Mutating a nanobody against a DUF4351 domain-containing protein

The target was a DUF4351 domain-containing protein from Synechococcales, possibly one domain of it: MVIASIPREEIRHTRAVQDWLAESRQLNRRCGPLSETTTAQIQALPLEQLEALADALLDFHGPADLATWLAANA

The starting binder was a nanobody (VHH): QVKLEESGGGLVQAGRSLRLSCAASEHPPENYVLGWFRQAPGKERESVAVIELSSDSTSYADSVKGRFTISRDNAKKTLYLQMNSLKPEDTAVYYCAAIDLDDFPNVSWGQGTQVTVSS

This is the structural model for those sequences.
């Protein structure tokens, strides 16, 4: 297995997931943990939607904002 | 499970008003978000207006702020969307949704009502 051969798109997807995870941990402290099902759903989103979520998270105030966003985009 | 039924859609001229209704089968608990979403042909579904029941806090899409108002009548178990100053870009199927904040991605959707705004 060659780590240096990871595709560029896969690297961007991983970064988008990590950005979301960092922000969701902030929301987690105020609002409670996300389910494994919700976490898996987000991690499976296409790159464009993950990038959109990472941007939208900057303005979230609680779980209602995430829930509303997921309802529109999932 | 809350069941939702939208009504009030139709064909309307630009600049006019329309009111959508969403009847719920039961009173949703306070940990729910109720809202209106829409989907135009060839576009992704978007949130239009939502209300968080625990706080009565509302939120609107930028494109509808000042024109649309979400409200509810608890006695009738009905959610409303008042749509004023309608534009052709408001043309879409409008959906009522109930979101359980303790189990979200579990969303209850209505079947949708078509709104068509002619110029």
């Amino acid at each position: 297995m060659v780590i240096a051969s990871i595709p560029r798109e896969e690297i961007r997807h991983t970064r988008a997931v990590q950005d979301w995870l960092a922000e969701s941990r902030q929301l987690n402290r105020r609002c409670g943990p996300l389910s494994e099902t919700t976490t898996a759903q987000i991690q499976a989103l296409p790159l464009e939607q993950l990038e959109a979520l990472a941007d939208a998270l900057l303005d979230f105030h609680g779980p209602a904002d995430l829930a509303t966003w997921l309802a529109a985009n999932a | 499970q809350v069941k939702l039924e939208e009504s009030g859609g139709g064909l309307v001229q630009a600049g006019r008003s329309l009111r959508l209704s969403c009847a719920a089968s039961e009173h949703p608990p306070e940990n729910y978000v109720l809202g209106w979403f829409r989907q135009a042909p060839g576009k992704e579904r978007e949130s239009v207006a939502v209300i968080e029941l625990s706080s009565d806090s509302t939120s609107y899409a930028d494109s509808v702020k000042g024109r649309f108002t979400i409200s509810r009548d608890n006695a009738k178990k009905t959610l409303y969307l008042q749509m004023n100053s309608l534009k052709p870009e408001d043309t879409a199927v409008y959906y009522c949704a109930a979101i359980d904040l303790d189990d979200f991605p579990n969303v209850s959707w209505g079947q949708g009502t078509q709104v068509t705004v002619s110029s």

Residues are numbered sequentially along each chain, not by an antibody scheme. Every structure and every effect on binding here was computed, not measured.

The binder sat mainly against the target helix running from P63 to A72. In CDR3, I99 packed on target A67, L101 on A64, F104 on L66, A67 and L70, and V107 on A71, while P105 reached Q41 in another helix. V33 in CDR1 also met A64. From the framework, F37 covered target T68, A71 and A72, W109 lay on A71, and R45 hydrogen-bonded to the A71 backbone. All mutations were in the binder, each made on the running best, initially this design.

The first mutant combined I99F and F104Y, changing both CDR3 residues on target A67. It was predicted to grip the target far less firmly than the running best, and had no reliable pose. Added bulk may have crowded the helix, though neither mutation could be blamed alone.

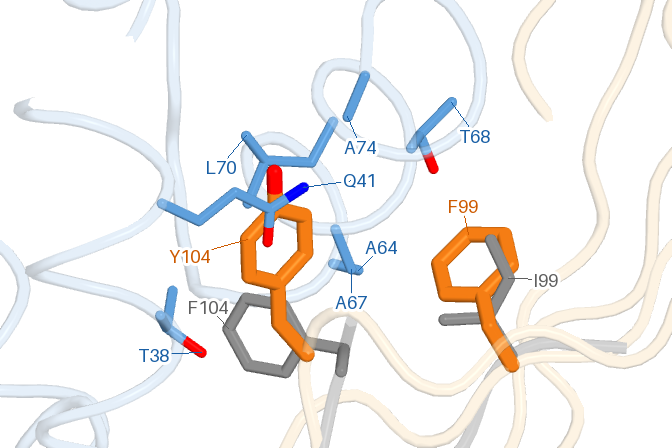
I99F and F104Y laid onto the earlier pose near target A67, T68 and L70, with old side chains gray, new ones orange and target residues blue. In every panel, a dashed line is a polar contact in that particular model; a bond that most other predictions lack is treated as absent in the text.

L101G and P105E replaced the CDR3 residues touching target A64 and Q41, respectively. Predicted affinity fell sharply, and the binder's placement became uncertain. Glycine removed a nonpolar side chain and glutamate brought a charge to the interface, either of which could have been costly.

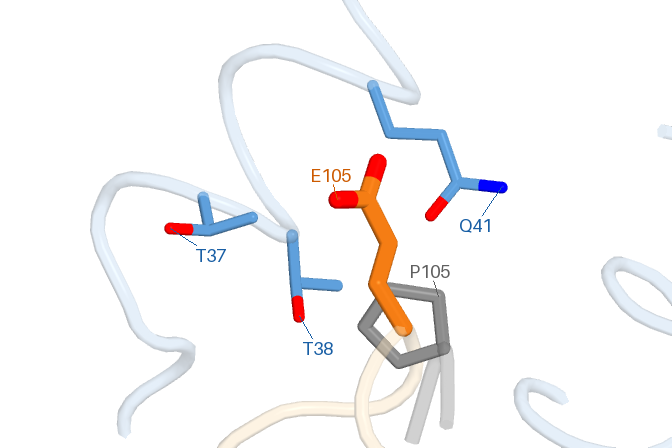
P105E near target T37, T38 and Q41.

Next came E30G, at a CDR1 position with no lasting target contact, and F104L, at the ring lying on target L66, A67 and L70. Modelled binding appeared essentially unaffected, and the mutant was not kept. G30 stayed clear of the target. L104 packed only on A67 but made a backbone hydrogen bond to Q41, while binder P105 picked up L70. These gains may have offset the lost packing.

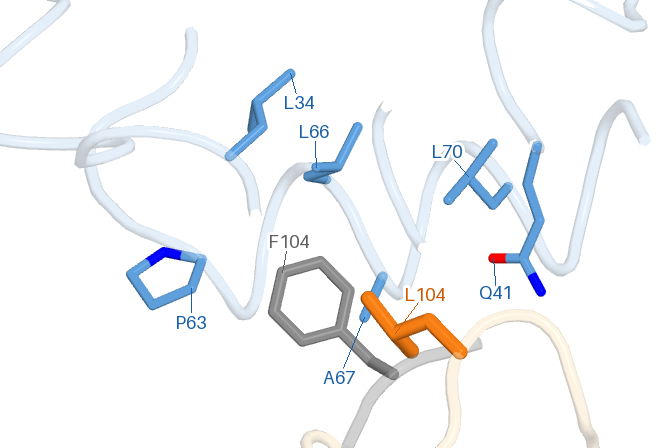
F104L near target Q41, L66, A67 and L70.

F104Y was then tried alone, adding a hydroxyl to the same ring. Binding was predicted to be impaired, and no dependable pose emerged. Target L66, A67 and L70 probably offered the hydroxyl little room and no good partner.

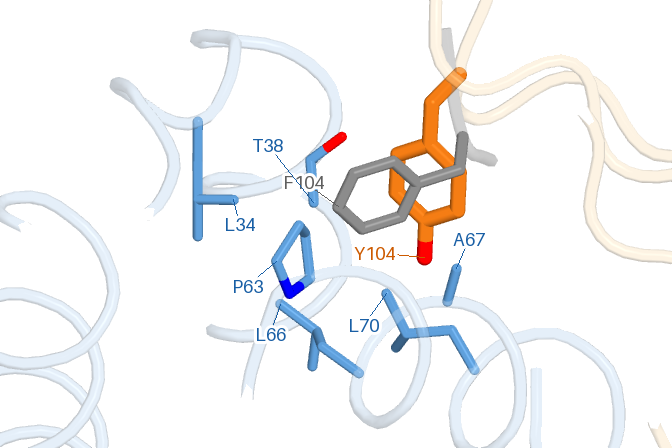
F104Y laid onto the earlier pose near target L66, A67 and L70.

I99L and L101D altered the side chains on target A67 and A64. The resulting binder was expected to hold much less firmly, and could not be placed with confidence. A carboxylate against alanine seemed unfavorable, but the change of shape at 99 may also have mattered.

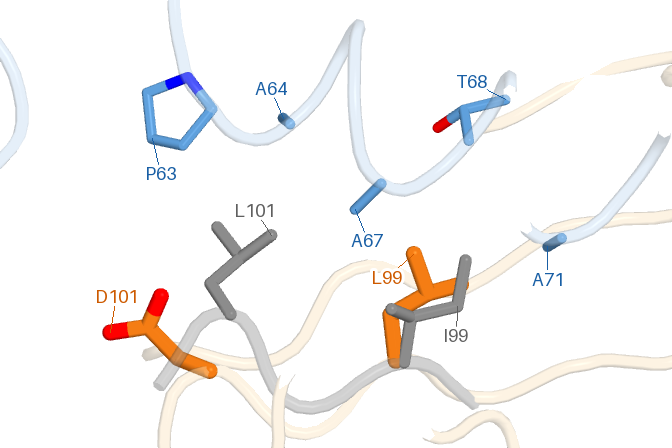
I99L and L101D laid onto the earlier pose near target P63, A64 and A67.

I99V and L101T put smaller side chains on those same two alanines. Computed affinity dropped steeply, with no settled pose. Alanine projects very little, so shorter binder residues may have failed to reach it.

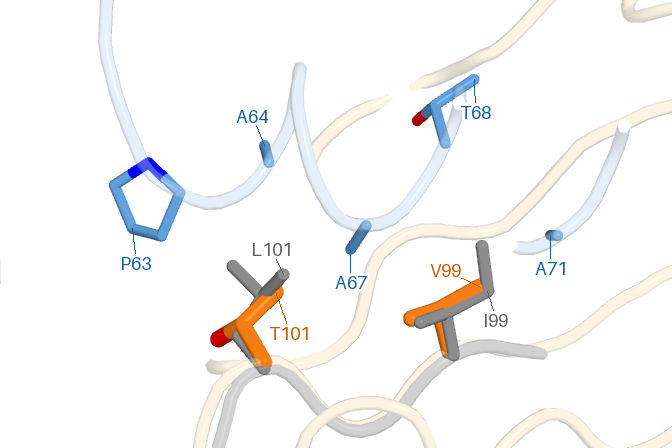
I99V and L101T laid onto the earlier pose near target A64, A67 and T68.

Another mutant paired F104Y, over target L66, A67 and L70, with V107H, where valine touched A71. Predicted binding appeared greatly diminished, and the pose was unresolved. The loss exceeded that of F104Y alone, suggesting that a larger, polar histidine beside A71 added a cost.

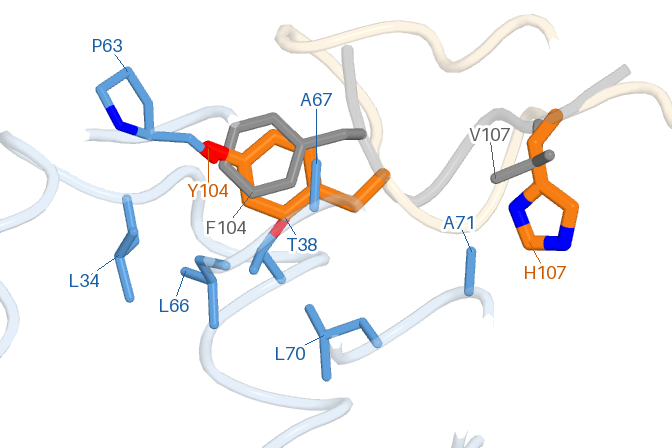
F104Y and V107H near target L66, L70 and A71.

P105A replaced the CDR3 proline resting on target Q41. Modelled binding improved, and this mutant became the running best. A105 only grazed Q41, but binder I99 gained a contact with A71. Removing the proline ring, which restricts the backbone, may have let the loop settle more closely.

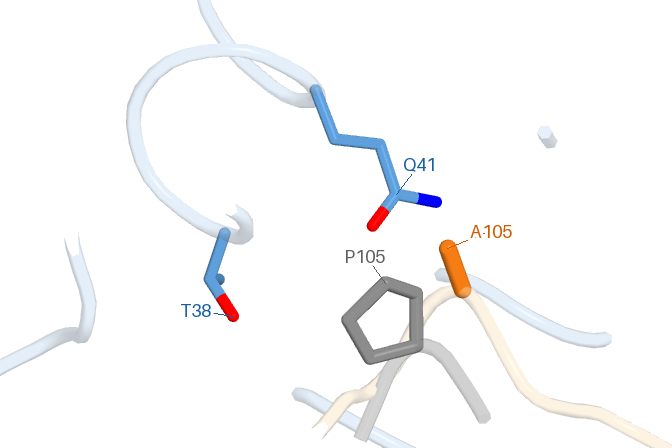
P105A near target T38 and Q41.

With A105 in place, V33S changed the CDR1 contact with target A64, and F104I changed a ring that now touched T38 and P63 as well as L66, A67 and L70. The pair gave a far weaker predicted grip and no trustworthy pose. Serine gave up nonpolar surface, and isoleucine, branched near the backbone, may have fitted poorly. Their effects could not be separated.

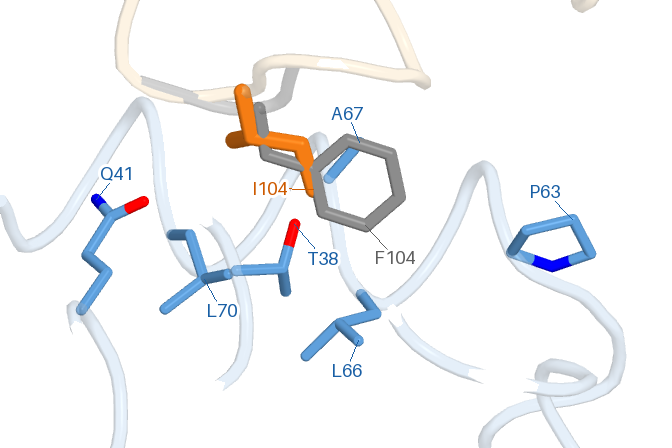
F104I near target T38, P63, L66, A67 and L70.

V33A trimmed the valine on target A64, while A105P restored proline at a position just brushing Q41. Predicted affinity decreased greatly, leaving no credible pose. Proline undid the earlier gain, but the starting design had docked with it, so lost packing at 33 probably contributed.

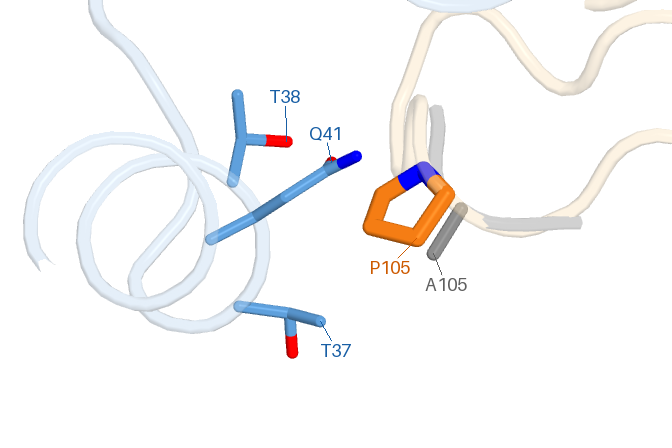
A105P near target T37, T38 and Q41.

I99T alone changed the isoleucine spanning target A67 and A71. In the model, binding appeared much reduced and the binder had no well-defined position. Threonine keeps the branching but is shorter and polar. Together with the earlier pairs, this suggested that the site favored both the shape and the nonpolar character of isoleucine.

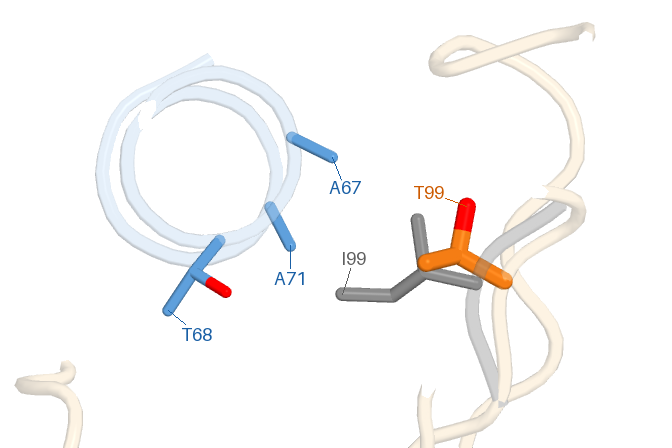
I99T laid onto the earlier pose near target A67, T68 and A71.

D103Q swapped a CDR3 aspartate that only skimmed target T37 for a longer, neutral residue. Computed binding was impaired. Q103 touched T37 just as lightly, so the contacts did not explain the loss.

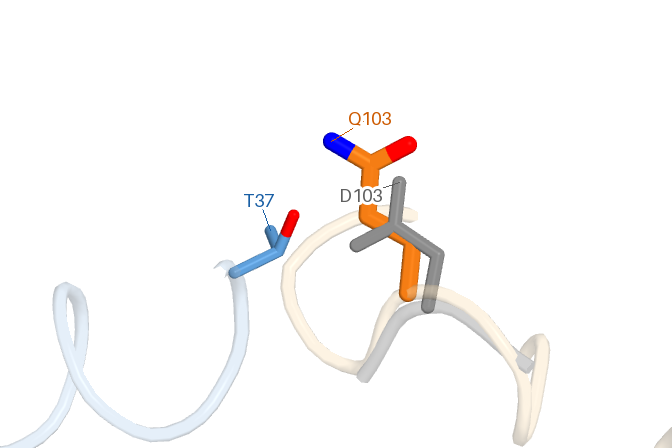
D103Q beside target T37.

V33N and A105L changed the valine on target A64 and the alanine at the edge of Q41. This binder was predicted to grip far less firmly, with no convincing pose. A polar amide may have suited A64 poorly, but the pair left the effect of leucine unknown.

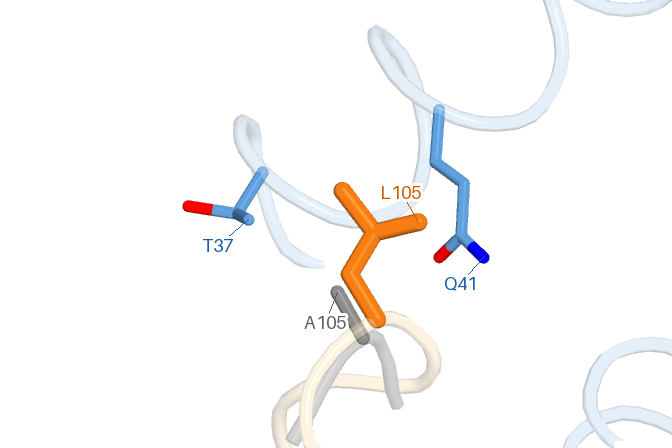
A105L laid onto the earlier pose near target T37 and Q41.

V33T came with E52R in CDR2. The valine had packed on target A64, which the glutamate touched only faintly. Expected affinity fell a long way, and the pose was indeterminate. A new hydroxyl or a bulky charge reversal could have disturbed this spot. Every mutant at 33 had now fared badly, though always with a second mutation.

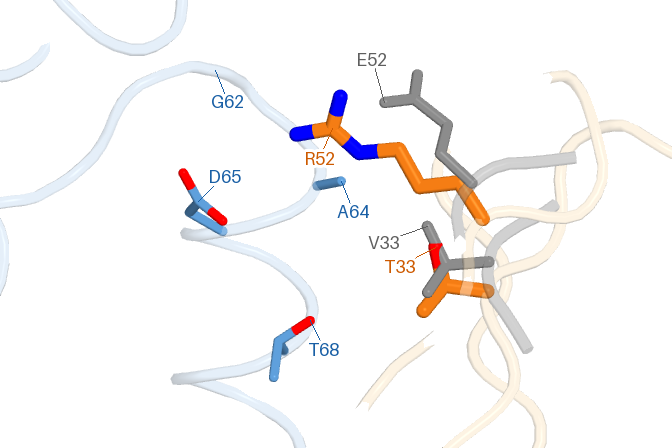
V33T and E52R near target A64, D65 and T68.

D103N replaced the aspartate grazing target T37 with its amide. Predicted binding appeared about unchanged, so the running best stayed. N103 kept the same faint contact. Set beside D103Q, this suggested that length mattered more than charge here.

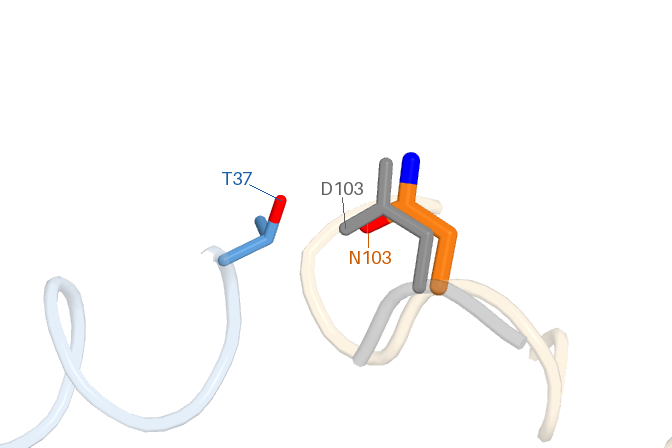
D103N beside target T37.

D56G changed a CDR2 residue with no steady contact, and F104M replaced the ring among target T38, P63, L66, A67 and L70. Modelled binding improved, and both mutations were carried forward. M104 kept all that packing and added a backbone hydrogen bond to T38, while binder A105 formed one to Q41. Flexible methionine may have filled the site while letting the backbone approach. G56 made no lasting contact, although an indirect contribution could not be excluded.

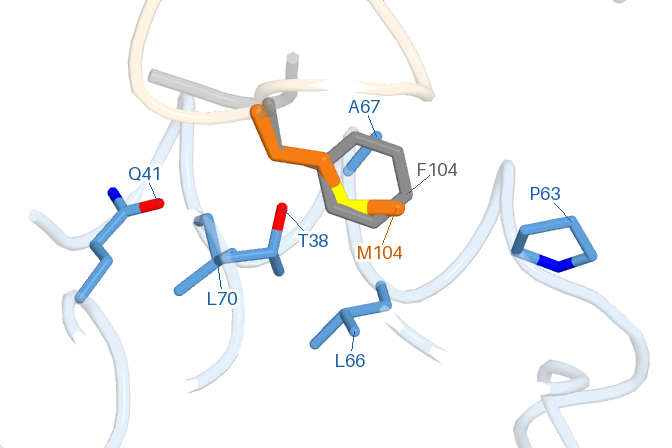
F104M near target T38, Q41, P63, L66, A67 and L70.

D102H and A105L changed two CDR3 residues. The aspartate had lightly touched target S35 and T38, and the alanine had packed on and hydrogen-bonded to Q41. The mutant was predicted to grip more firmly and became the running best. H102 made backbone hydrogen bonds to S35 and T38, and L105 kept the Q41 contacts while reaching L70. Binder D103 and M104 gained backbone bonds to T38 and Q41, respectively, though I99 lost A71. The loop seemed better anchored, but neither mutation could take sole credit. The earlier loss with A105L now looked more likely to have come from V33N.

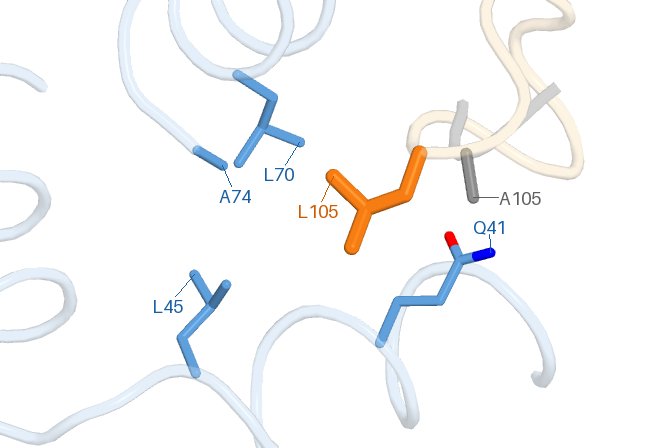
A105L near target Q41, L45, L70 and A74.

That mutant was the best overall. It differed from the start by D56G, D102H, F104M and P105L, and had a confidently modelled interface and much stronger predicted binding: QVKLEESGGGLVQAGRSLRLSCAASEHPPENYVLGWFRQAPGKERESVAVIELSSGSTSYADSVKGRFTISRDNAKKTLYLQMNSLKPEDTAVYYCAAIDLHDMLNVSWGQGTQVTVSS

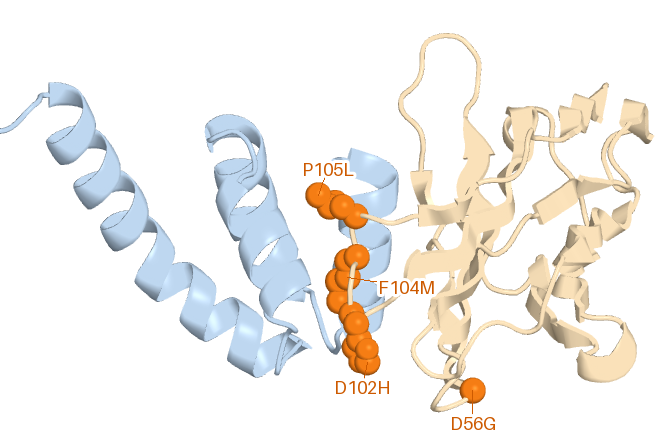
The final complex, with the target pale blue, the binder pale orange and side chains that differ from the start as orange spheres.

The predictions favored close nonpolar packing along the target's alanine-rich helix. That meant keeping binder I99 on A67 and, on evidence from paired mutations only, V33 on A64, L101 by P63 and A64, and V107, which began on A71. Framework F37, R45 and W109 held the A71 end but were never varied. Position 104 did best with a long, flexible, nonpolar methionine over P63, L66, A67 and L70, and 105 with a leucine reaching L70.

They also favored a CDR3 whose residues 102 to 105 made backbone hydrogen bonds to target S35, T38 and Q41. That arrangement came with histidine at 102 and a short polar residue at 103, where the final aspartate packed on T37 and hydrogen-bonded to Q41. The choices they argued against were proline at 105, tyrosine at 104, glutamine at 103, and smaller or more polar side chains facing the target's alanines.